# Shaping a minibinder against the molybdopterin synthase catalytic subunit

The surface this binder covers has an exposed β-strand edge, a hydrophobic patch between sheet and helix, and a rim of charged side chains. It belongs to the molybdopterin synthase catalytic subunit from Actinomycetes. The 63-residue minibinder lays its third strand along that edge, with its first helix and the following loop over the patch.

Target sequence: MSSTESQPVPASAASAGGPSGPARVLRAEVTHEPISAEELAQRVRDAGAGAVVTFAGVVRDHDQGRGVTGIGYSAHPSADRIVADIAQEAAGRQGVAALGLVHRVGDLVVGDTALAVAVSAAHRAEAFATCGHLVEEVKRRLPVWKRQSFTDGSSQWSNIA

Starting binder: EEEEEEEVRALRRSFPGFRVVSVERLRSRRPSVREYLAVWVDDDGDVYDWPVRLELRRSELRR

In silico complex, binder last:
Amino acid sequence: MSSTESQPVPASAASAGGPSGPARVLRAEVTHEPISAEELAQRVRDAGAGAVVTFAGVVRDHDQGRGVTGIGYSAHPSADRIVADIAQEAAGRQGVAALGLVHRVGDLVVGDTALAVAVSAAHRAEAFATCGHLVEEVKRRLPVWKRQSFTDGSSQWSNIA
Amino acid sequence: EEEEEEEVRALRRSFPGFRVVSVERLRSRRPSVREYLAVWVDDDGDVYDWPVRLELRRSELRR
Repeated sequence: MSSTESQPVPASAASAGGPSGPARVLRAEVTHEPISAEELAQRVRDAGAGAVVTFAGVVRDHDQGRGVTGIGYSAHPSADRIVADIAQEAAGRQGVAALGLVHRVGDLVVGDTALAVAVSAAHRAEAFATCGHLVEEVKRRLPVWKRQSFTDGSSQWSNIA
Repeated sequence: EEEEEEEVRALRRSFPGFRVVSVERLRSRRPSVREYLAVWVDDDGDVYDWPVRLELRRSELRR
């Protein structure tokens, strides 16, 4: 004989303070597949969220005054766990409805998206703040390395942090 | 105009661990969508162009 703890929440109660309950993490991973901040933006939409912010880290054609032809990304085996931890920590932030956080690895070319972040929240300030937090935590914690290839045929390794 | 300035300030505040060099509003045909190109520099001197897109519901739009 179980106690009831499943009280229905009135359907109309969601309008006063934005999303209630813990945020949904739609995606938190490192992947070899192409990624899109726009695709994440669609997935994080929420009836209680007045704003969606996305952030895309796109491969540039220029770095350190040299032409870039491509970037190879590799990840430490712990990268999937770390990105999931980052996402779950952010899901507890006030006013956040949903978020997605994906880093691509492998061989990327100019114009490819290496990092995609999307956050939906009650208001734009909360969406911006959480998006920025996710980007900072990725830079600080995610063990991903990049190898840049240049137009002169040389290459260089650097950490994304 | 005033919303744009406030959003740019919010964007700059959102990345306190980064040195934001510039923020440029990109053209958009949809009034509920605002796109910015932020340029920032990390501690290693690497420069990033990061598109930021803001999509607003009617409840967030002014008037």

All structures and binding outcomes here are computed predictions, and none has been measured in an experiment. Each step changes the parent sequence, meaning the best design so far, and is compared with it.

## Step 1: E3D and V52A

What happens when side chains in the first helix and third strand are shortened?

Prediction: The pair underperforms in silico and is dropped. In the parent sequence, E3 forms a salt bridge with target R124 and V52 rests against target F55. Shorter side chains may fall short of these partners, but the variant cannot be placed reliably on the target.

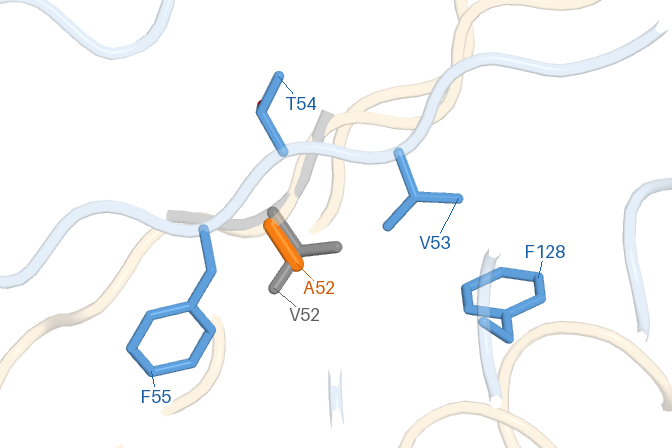
V52A, with the old side chain gray, the new one orange, and target V53, T54, F55 and F128 blue. These views use one predicted model apiece and draw its polar contacts as dashes; only those that persist from model to model count as bonds in the text.

## Step 2: R53E and L56I

How does the third strand take a charge reversal and a reshaped hydrophobic side chain?

Prediction: These changes are predicted to diminish binding and are not kept. Binder R53 pairs its backbone with target T54, while binder L56 contacts target A51 and R124. Glutamate might have relieved repulsion from target R45, but the modelled complex is too uncertain to show what either replacement does.

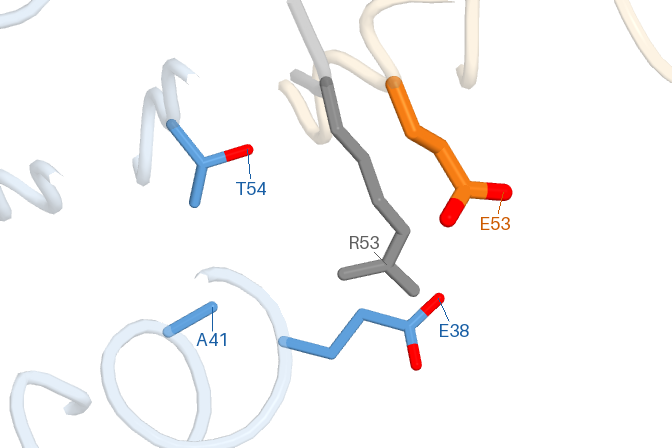
R53E beside target E38, A41 and T54.

## Step 3: F15H

Can histidine replace phenylalanine in the loop after the first helix?

Prediction: The variant is predicted to bind more weakly, so F15 stays. Its ring lies against target F55, G132 and V135, a nonpolar patch that probably suits the more polar histidine less well. No dependable binding arrangement emerges for the variant.

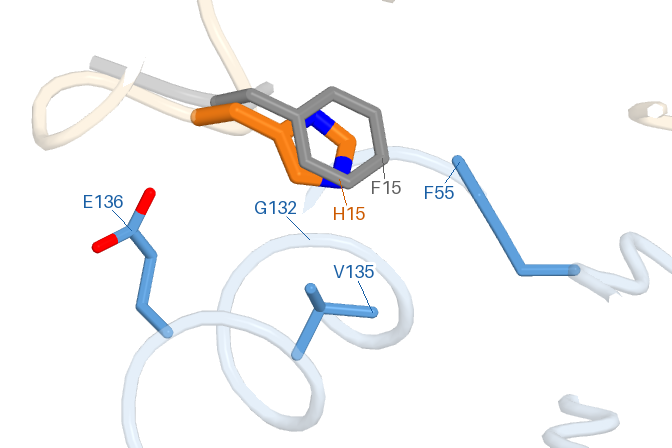
F15H with target F55, G132, V135 and E136.

## Step 4: P51Y and R57S

What follows from tyrosine in the third strand and serine just beyond it?

Prediction: The pair is predicted to boost binding greatly and enters the parent sequence. Binder Y51 keeps proline's backbone hydrogen bond to target A56 and its contact with target V58. Binder S57 keeps its pairing with target G50 and adds a hydrogen bond to that backbone.

Binder D49 also gains backbone pairing with target V58, though binder S14 and V47 lose hydrogen bonds. Proline fits strands poorly, so its removal may help the pairing extend, but neither change is tested alone.

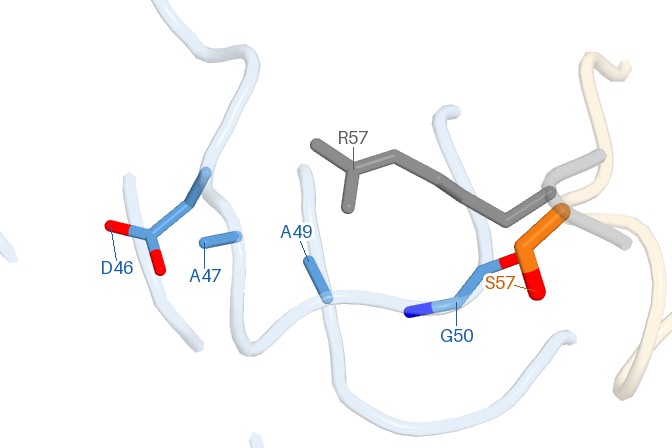
R57S near target D46, A47, A49 and G50.

## Step 5: G17H and R53H

How does histidine fare in both the loop and the third strand?

Prediction: This design underperforms in silico and is set aside. Binder H17 adds a hydrogen bond and packing with target E136. Binder H53 stays paired with target T54 and sheds the repulsion from target R45. These contacts look favorable and do not explain the result.

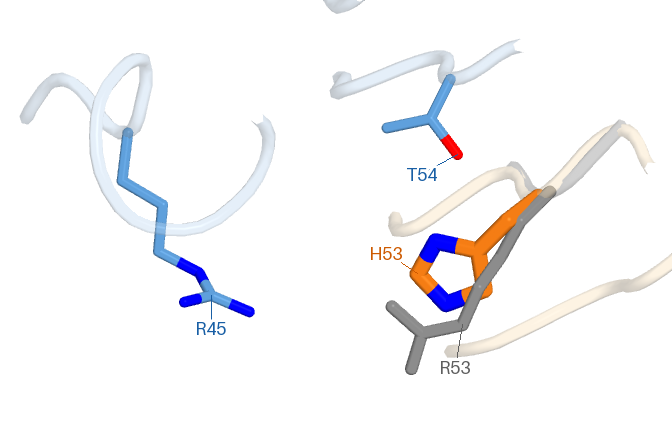
R53H with target R45 and T54.

## Step 6: R53F and R63E

What if arginines in the third strand and at the C-terminus become aromatic and acidic?

Prediction: The variant is predicted to bind far more weakly, and both arginines stay. Binder F53 leans on target T54, while binder E63 gives up arginine's contact with target H123 and only grazes target R124. Binder R30 also comes near the like charge of target R45. Both the lost contact and the repulsion could contribute.

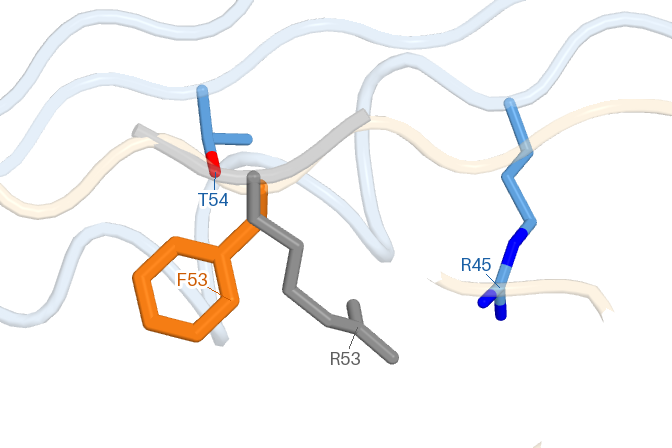
R53F with target R45 and T54.

## Step 7: L54E

Does an acid suit this leucine's place in the third strand?

Prediction: The change is predicted to diminish binding, so L54 remains. Leucine contacts target F128, and glutamate also reaches target V53 and R124. However, binder E60 loses its salt bridge and a hydrogen bond to target R124. A charge beside nonpolar residues is probably costly and may disturb that nearby network.

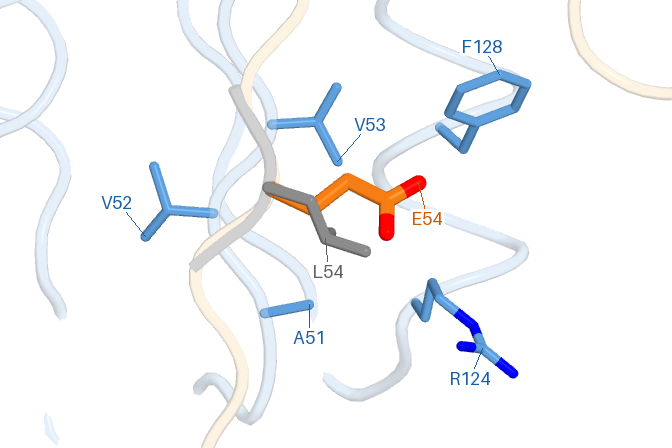
L54E among target A51, V52, V53, R124 and F128.

## Step 8: L56W

What does a much larger side chain do at the end of the third strand?

Prediction: Tryptophan underperforms by a wide margin in silico and is discarded. Binder L56 nestles against target A51 and R124, whereas tryptophan only skims target G50 and A51. Binder E60 also loses a hydrogen bond to target R124. Despite added packing elsewhere, the ring appears too bulky for leucine's niche.

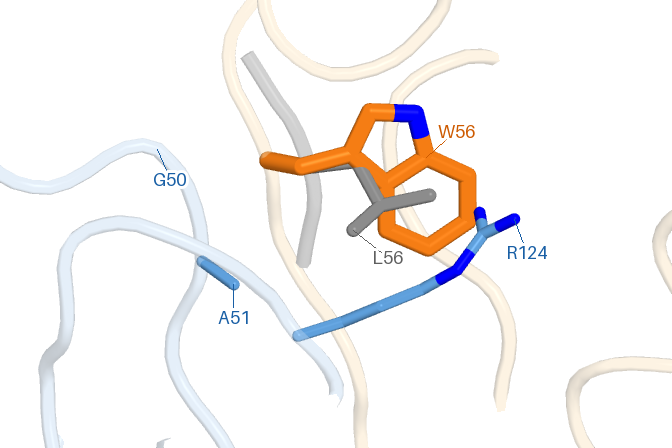
L56W beside target G50, A51 and R124.

## Step 9: D44L and D49Y

What happens when aspartates before and within the third strand give way to larger, uncharged residues?

Prediction: Modelled binding is about the same, and the parent sequence stands. Binder position 44 makes little contact either way. Binder Y49 keeps backbone pairing with target V58 and lies against target R60 and H62, which may offset the lost salt bridge to R60.

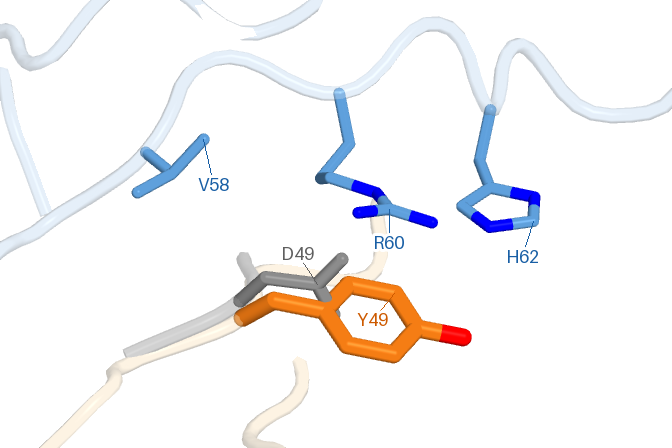
D49Y with target V58, R60 and H62.

## Step 10: D46N and V52I

How does the third strand respond to a neutral amide and an extra methyl group?

Prediction: The design is predicted to bind more tightly, and both changes carry forward. At binder position 46, a salt bridge to target K146 gives way to contact with target D63 and a hydrogen bond to target Q64. Binder I52 settles against target F55, which valine only brushes in the parent sequence. Neutrality beside an acid and fuller hydrophobic packing could each help.

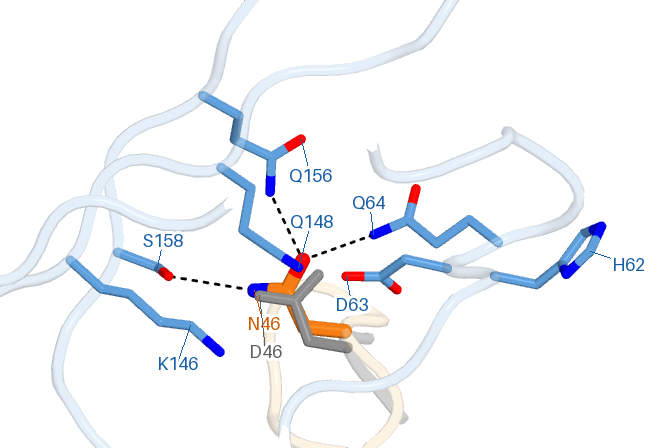
D46N near target D63, Q64, K146 and Q148.

## Step 11: F15P and E60D

What comes of proline in the loop and a shorter acid in the second helix?

Prediction: The pair performs comparably in silico and is not adopted. Binder P15 touches target V135 and E136, but D60 loses glutamate's hold on target G50, H123 and R124. The binder shifts, giving up contacts at G17 and F18 while its first helix gains others with target R124 and F128. That repositioning may compensate for the losses.

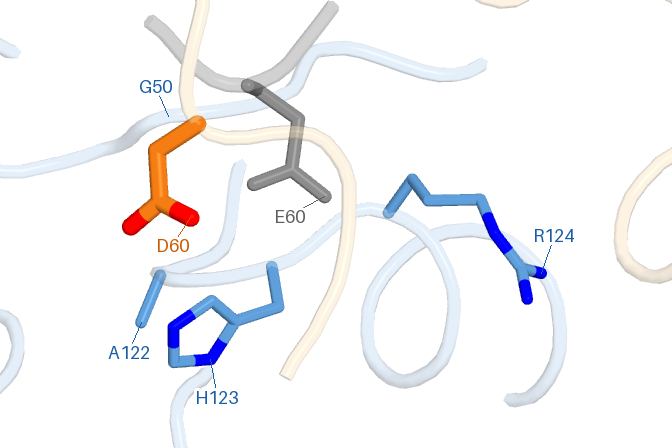
E60D with target G50, A122, H123 and R124.

## Step 12: F15Q and D49M

What if the loop becomes more polar and the third strand less so?

Prediction: Weaker binding is predicted, and neither change is kept. Binder Q15 retains contact with target G132 but loses target F55 and V135. Binder M49 lies against target V58 and R60 without the salt bridge. Uncovering the nonpolar patch is a plausible cause, in line with step 3, though the changes are not separated.

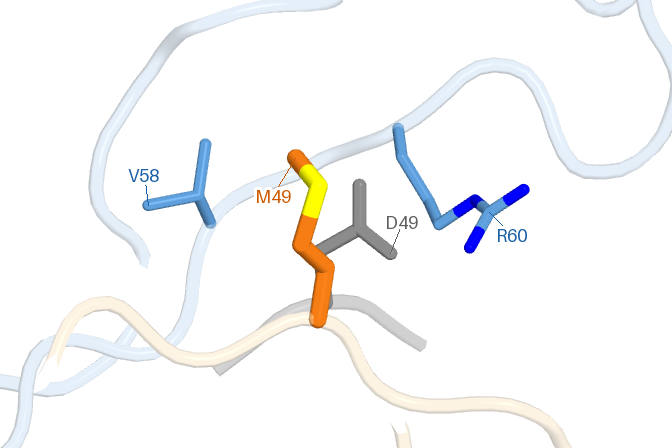
D49M beside target V58 and R60.

## Step 13: N46D and W50Y

How does the third strand fare with its aspartate restored and a smaller aromatic ring?

Prediction: The combination underperforms in silico, leaving the parent sequence intact. Binder D46 still hydrogen-bonds to target Q64 but puts negative charge near target D63. Binder Y50 contacts target F55 and G57, without tryptophan's reach to target V135. Repulsion, lost packing or both may be responsible.

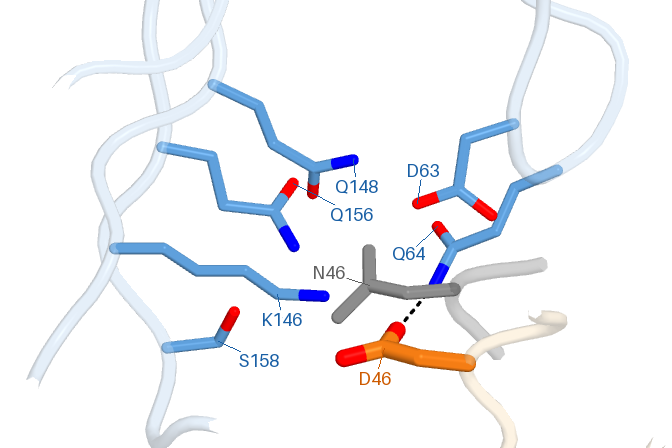
N46D near target D63, Q64, K146 and Q148.

## Step 14: Y48I and D49N

What is the effect of replacing these neighbors in the third strand?

Prediction: Computed binding holds roughly level, and the pair is not carried forward. Binder I48 touches target G57 in place of tyrosine's contacts with target K146 and A161, while binder D42 picks up a salt bridge to K146. Binder N49 hydrogen-bonds to target R60, again suggesting that the salt bridge there is replaceable.

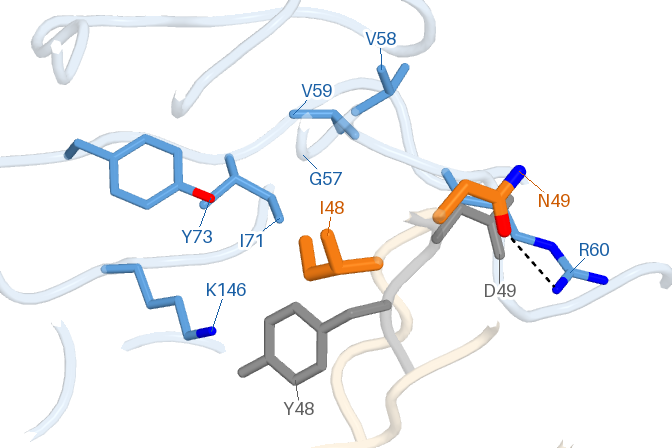
Y48I and D49N with target G57, V58, R60 and K146.

## Step 15: G17R

What does arginine do in place of the loop's glycine?

Prediction: It leaves predicted binding essentially unchanged, so G17 stays. Binder R17 keeps the backbone hydrogen bond to target E136 and adds a salt bridge, but also approaches positively charged target R140. Binder W50 loses contact with target V135 as well. Gains and costs may cancel.

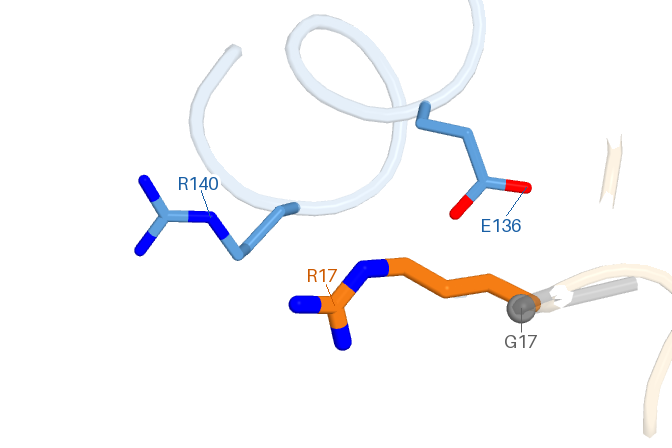
G17R with target E136 and R140.

## Step 16: F18A and S57K

What follows when one loop loses a ring and another gains a lysine?

Prediction: The pair is predicted to diminish binding sharply and is dropped. Binder F18 covers target V135, E136 and K139, a surface alanine scarcely reaches. Binder K57 adds hydrogen bonds to the backbone of target D46, A47 and A49, while binder I52 loses contact with target F55. Lost packing may outweigh the new bonds, although lysine could carry its own cost.

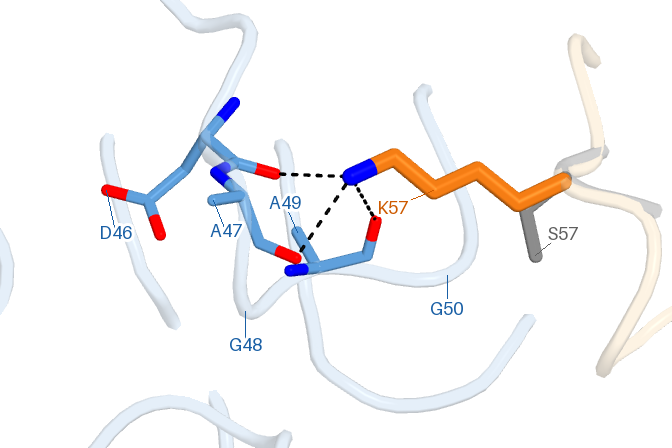
S57K along target D46, A47, G48, A49 and G50.

## Step 17: D49W and I52L

How do a bulky ring and a differently branched side chain suit the third strand?

Prediction: This variant is predicted to bind more weakly and is not retained. Binder W49 rests on target R60 but loses both that salt bridge and the backbone pairing with target V58. Binder L52 still touches target F55. The other replacements at position 49 all preserve the pairing, so its loss may matter here.

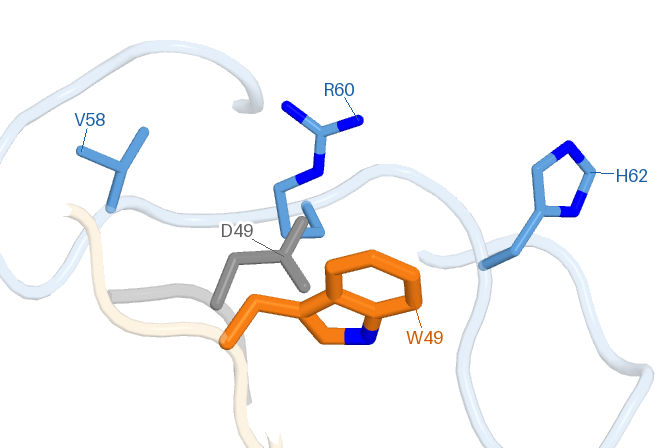
D49W with target V58, R60 and H62.

## Step 18: L11Q and Y51F

What if the first helix gains an amide and the third strand loses a hydroxyl?

Prediction: The parent sequence outperforms this variant in silico and is kept. Binder Q11 loses leucine's light touch on target F128. Binder F51 stays paired with target A56 but no longer rests against target V58. Either loss could contribute.

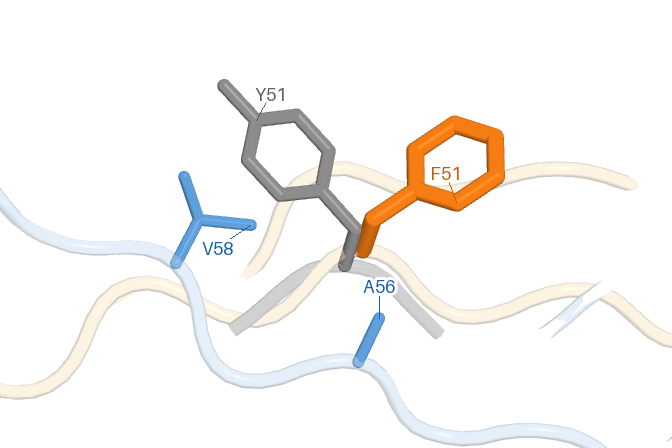
Y51F beside target A56 and V58.

## Step 19: A10L

What does a larger hydrophobic side chain do in the first helix?

Prediction: Leucine is predicted to boost binding and is adopted. Binder A10 has no consistent target contact, whereas L10 reaches target R124, A125 and F128. Binder S14, F15 and W40 also gain contacts with target F128, C131 and K139, respectively. Leucine probably fills space that alanine leaves open, seating the helix more snugly.

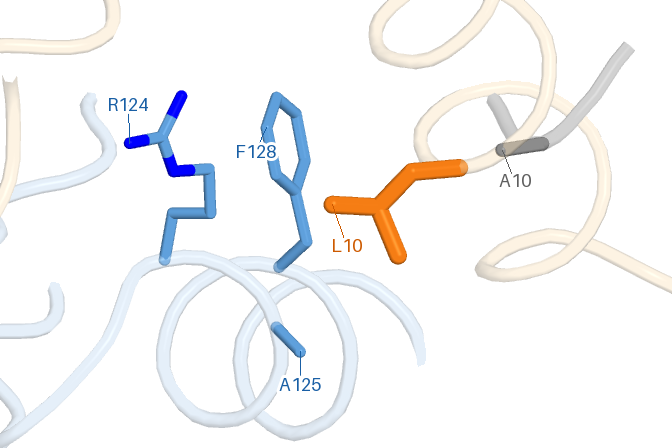
A10L with target R124, A125 and F128.

## The resulting design

The best design overall carries A10L, D46N, P51Y, V52I and R57S. It far outperforms the starting binder in silico, and its interface is predicted with confidence.

Final binder: EEEEEEEVRLLRRSFPGFRVVSVERLRSRRPSVREYLAVWVDDDGNVYDWYIRLELSRSELRR

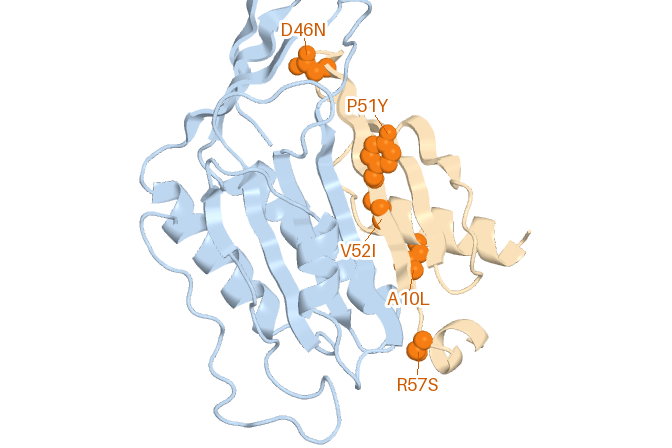
The whole final complex, with the target pale blue, the binder pale orange and the side chains that differ from the start as orange spheres.

## What this target wants from a binder

The predictions favor an extended strand pairing, with the backbones of binder positions 49, 51, 53, 55 and 57 bonded to target V58, A56, T54, V52 and G50, respectively. Binder Y51 with S57 is a favored combination, as is neutral N46 near target D63 with I52 on target F55. The evidence supports each pair as a unit.

They also favor well-fitted hydrophobic cover. Leucines at binder positions 10 and 54 suit target F128, and leucine at 56 suits target A51 and R124, each supported by a single change. Aromatic binder residues F15, F18 and W50 cover the region around target F55 and V135.

At the rim, binder E60 engages target H123 and R124, although a shifted arrangement does comparably in silico without E60 or F15. Binder position 49 tolerates tyrosine or asparagine in the combinations tried. Binder R53 ends in a salt bridge with target E38, and every design replacing it is predicted to bind more weakly, always with a second change present.

The predictions argue against an acid at binder position 54, tryptophan at 56 and polar replacements at 15. Less directly, they discourage shrinking binder F18 or W50 and breaking the strand pairing. Extra hydrogen bonds or salt bridges at the rim are no assurance of tighter predicted binding, so the favored approach is to preserve the paired backbone and fit nonpolar side chains to the space beside it.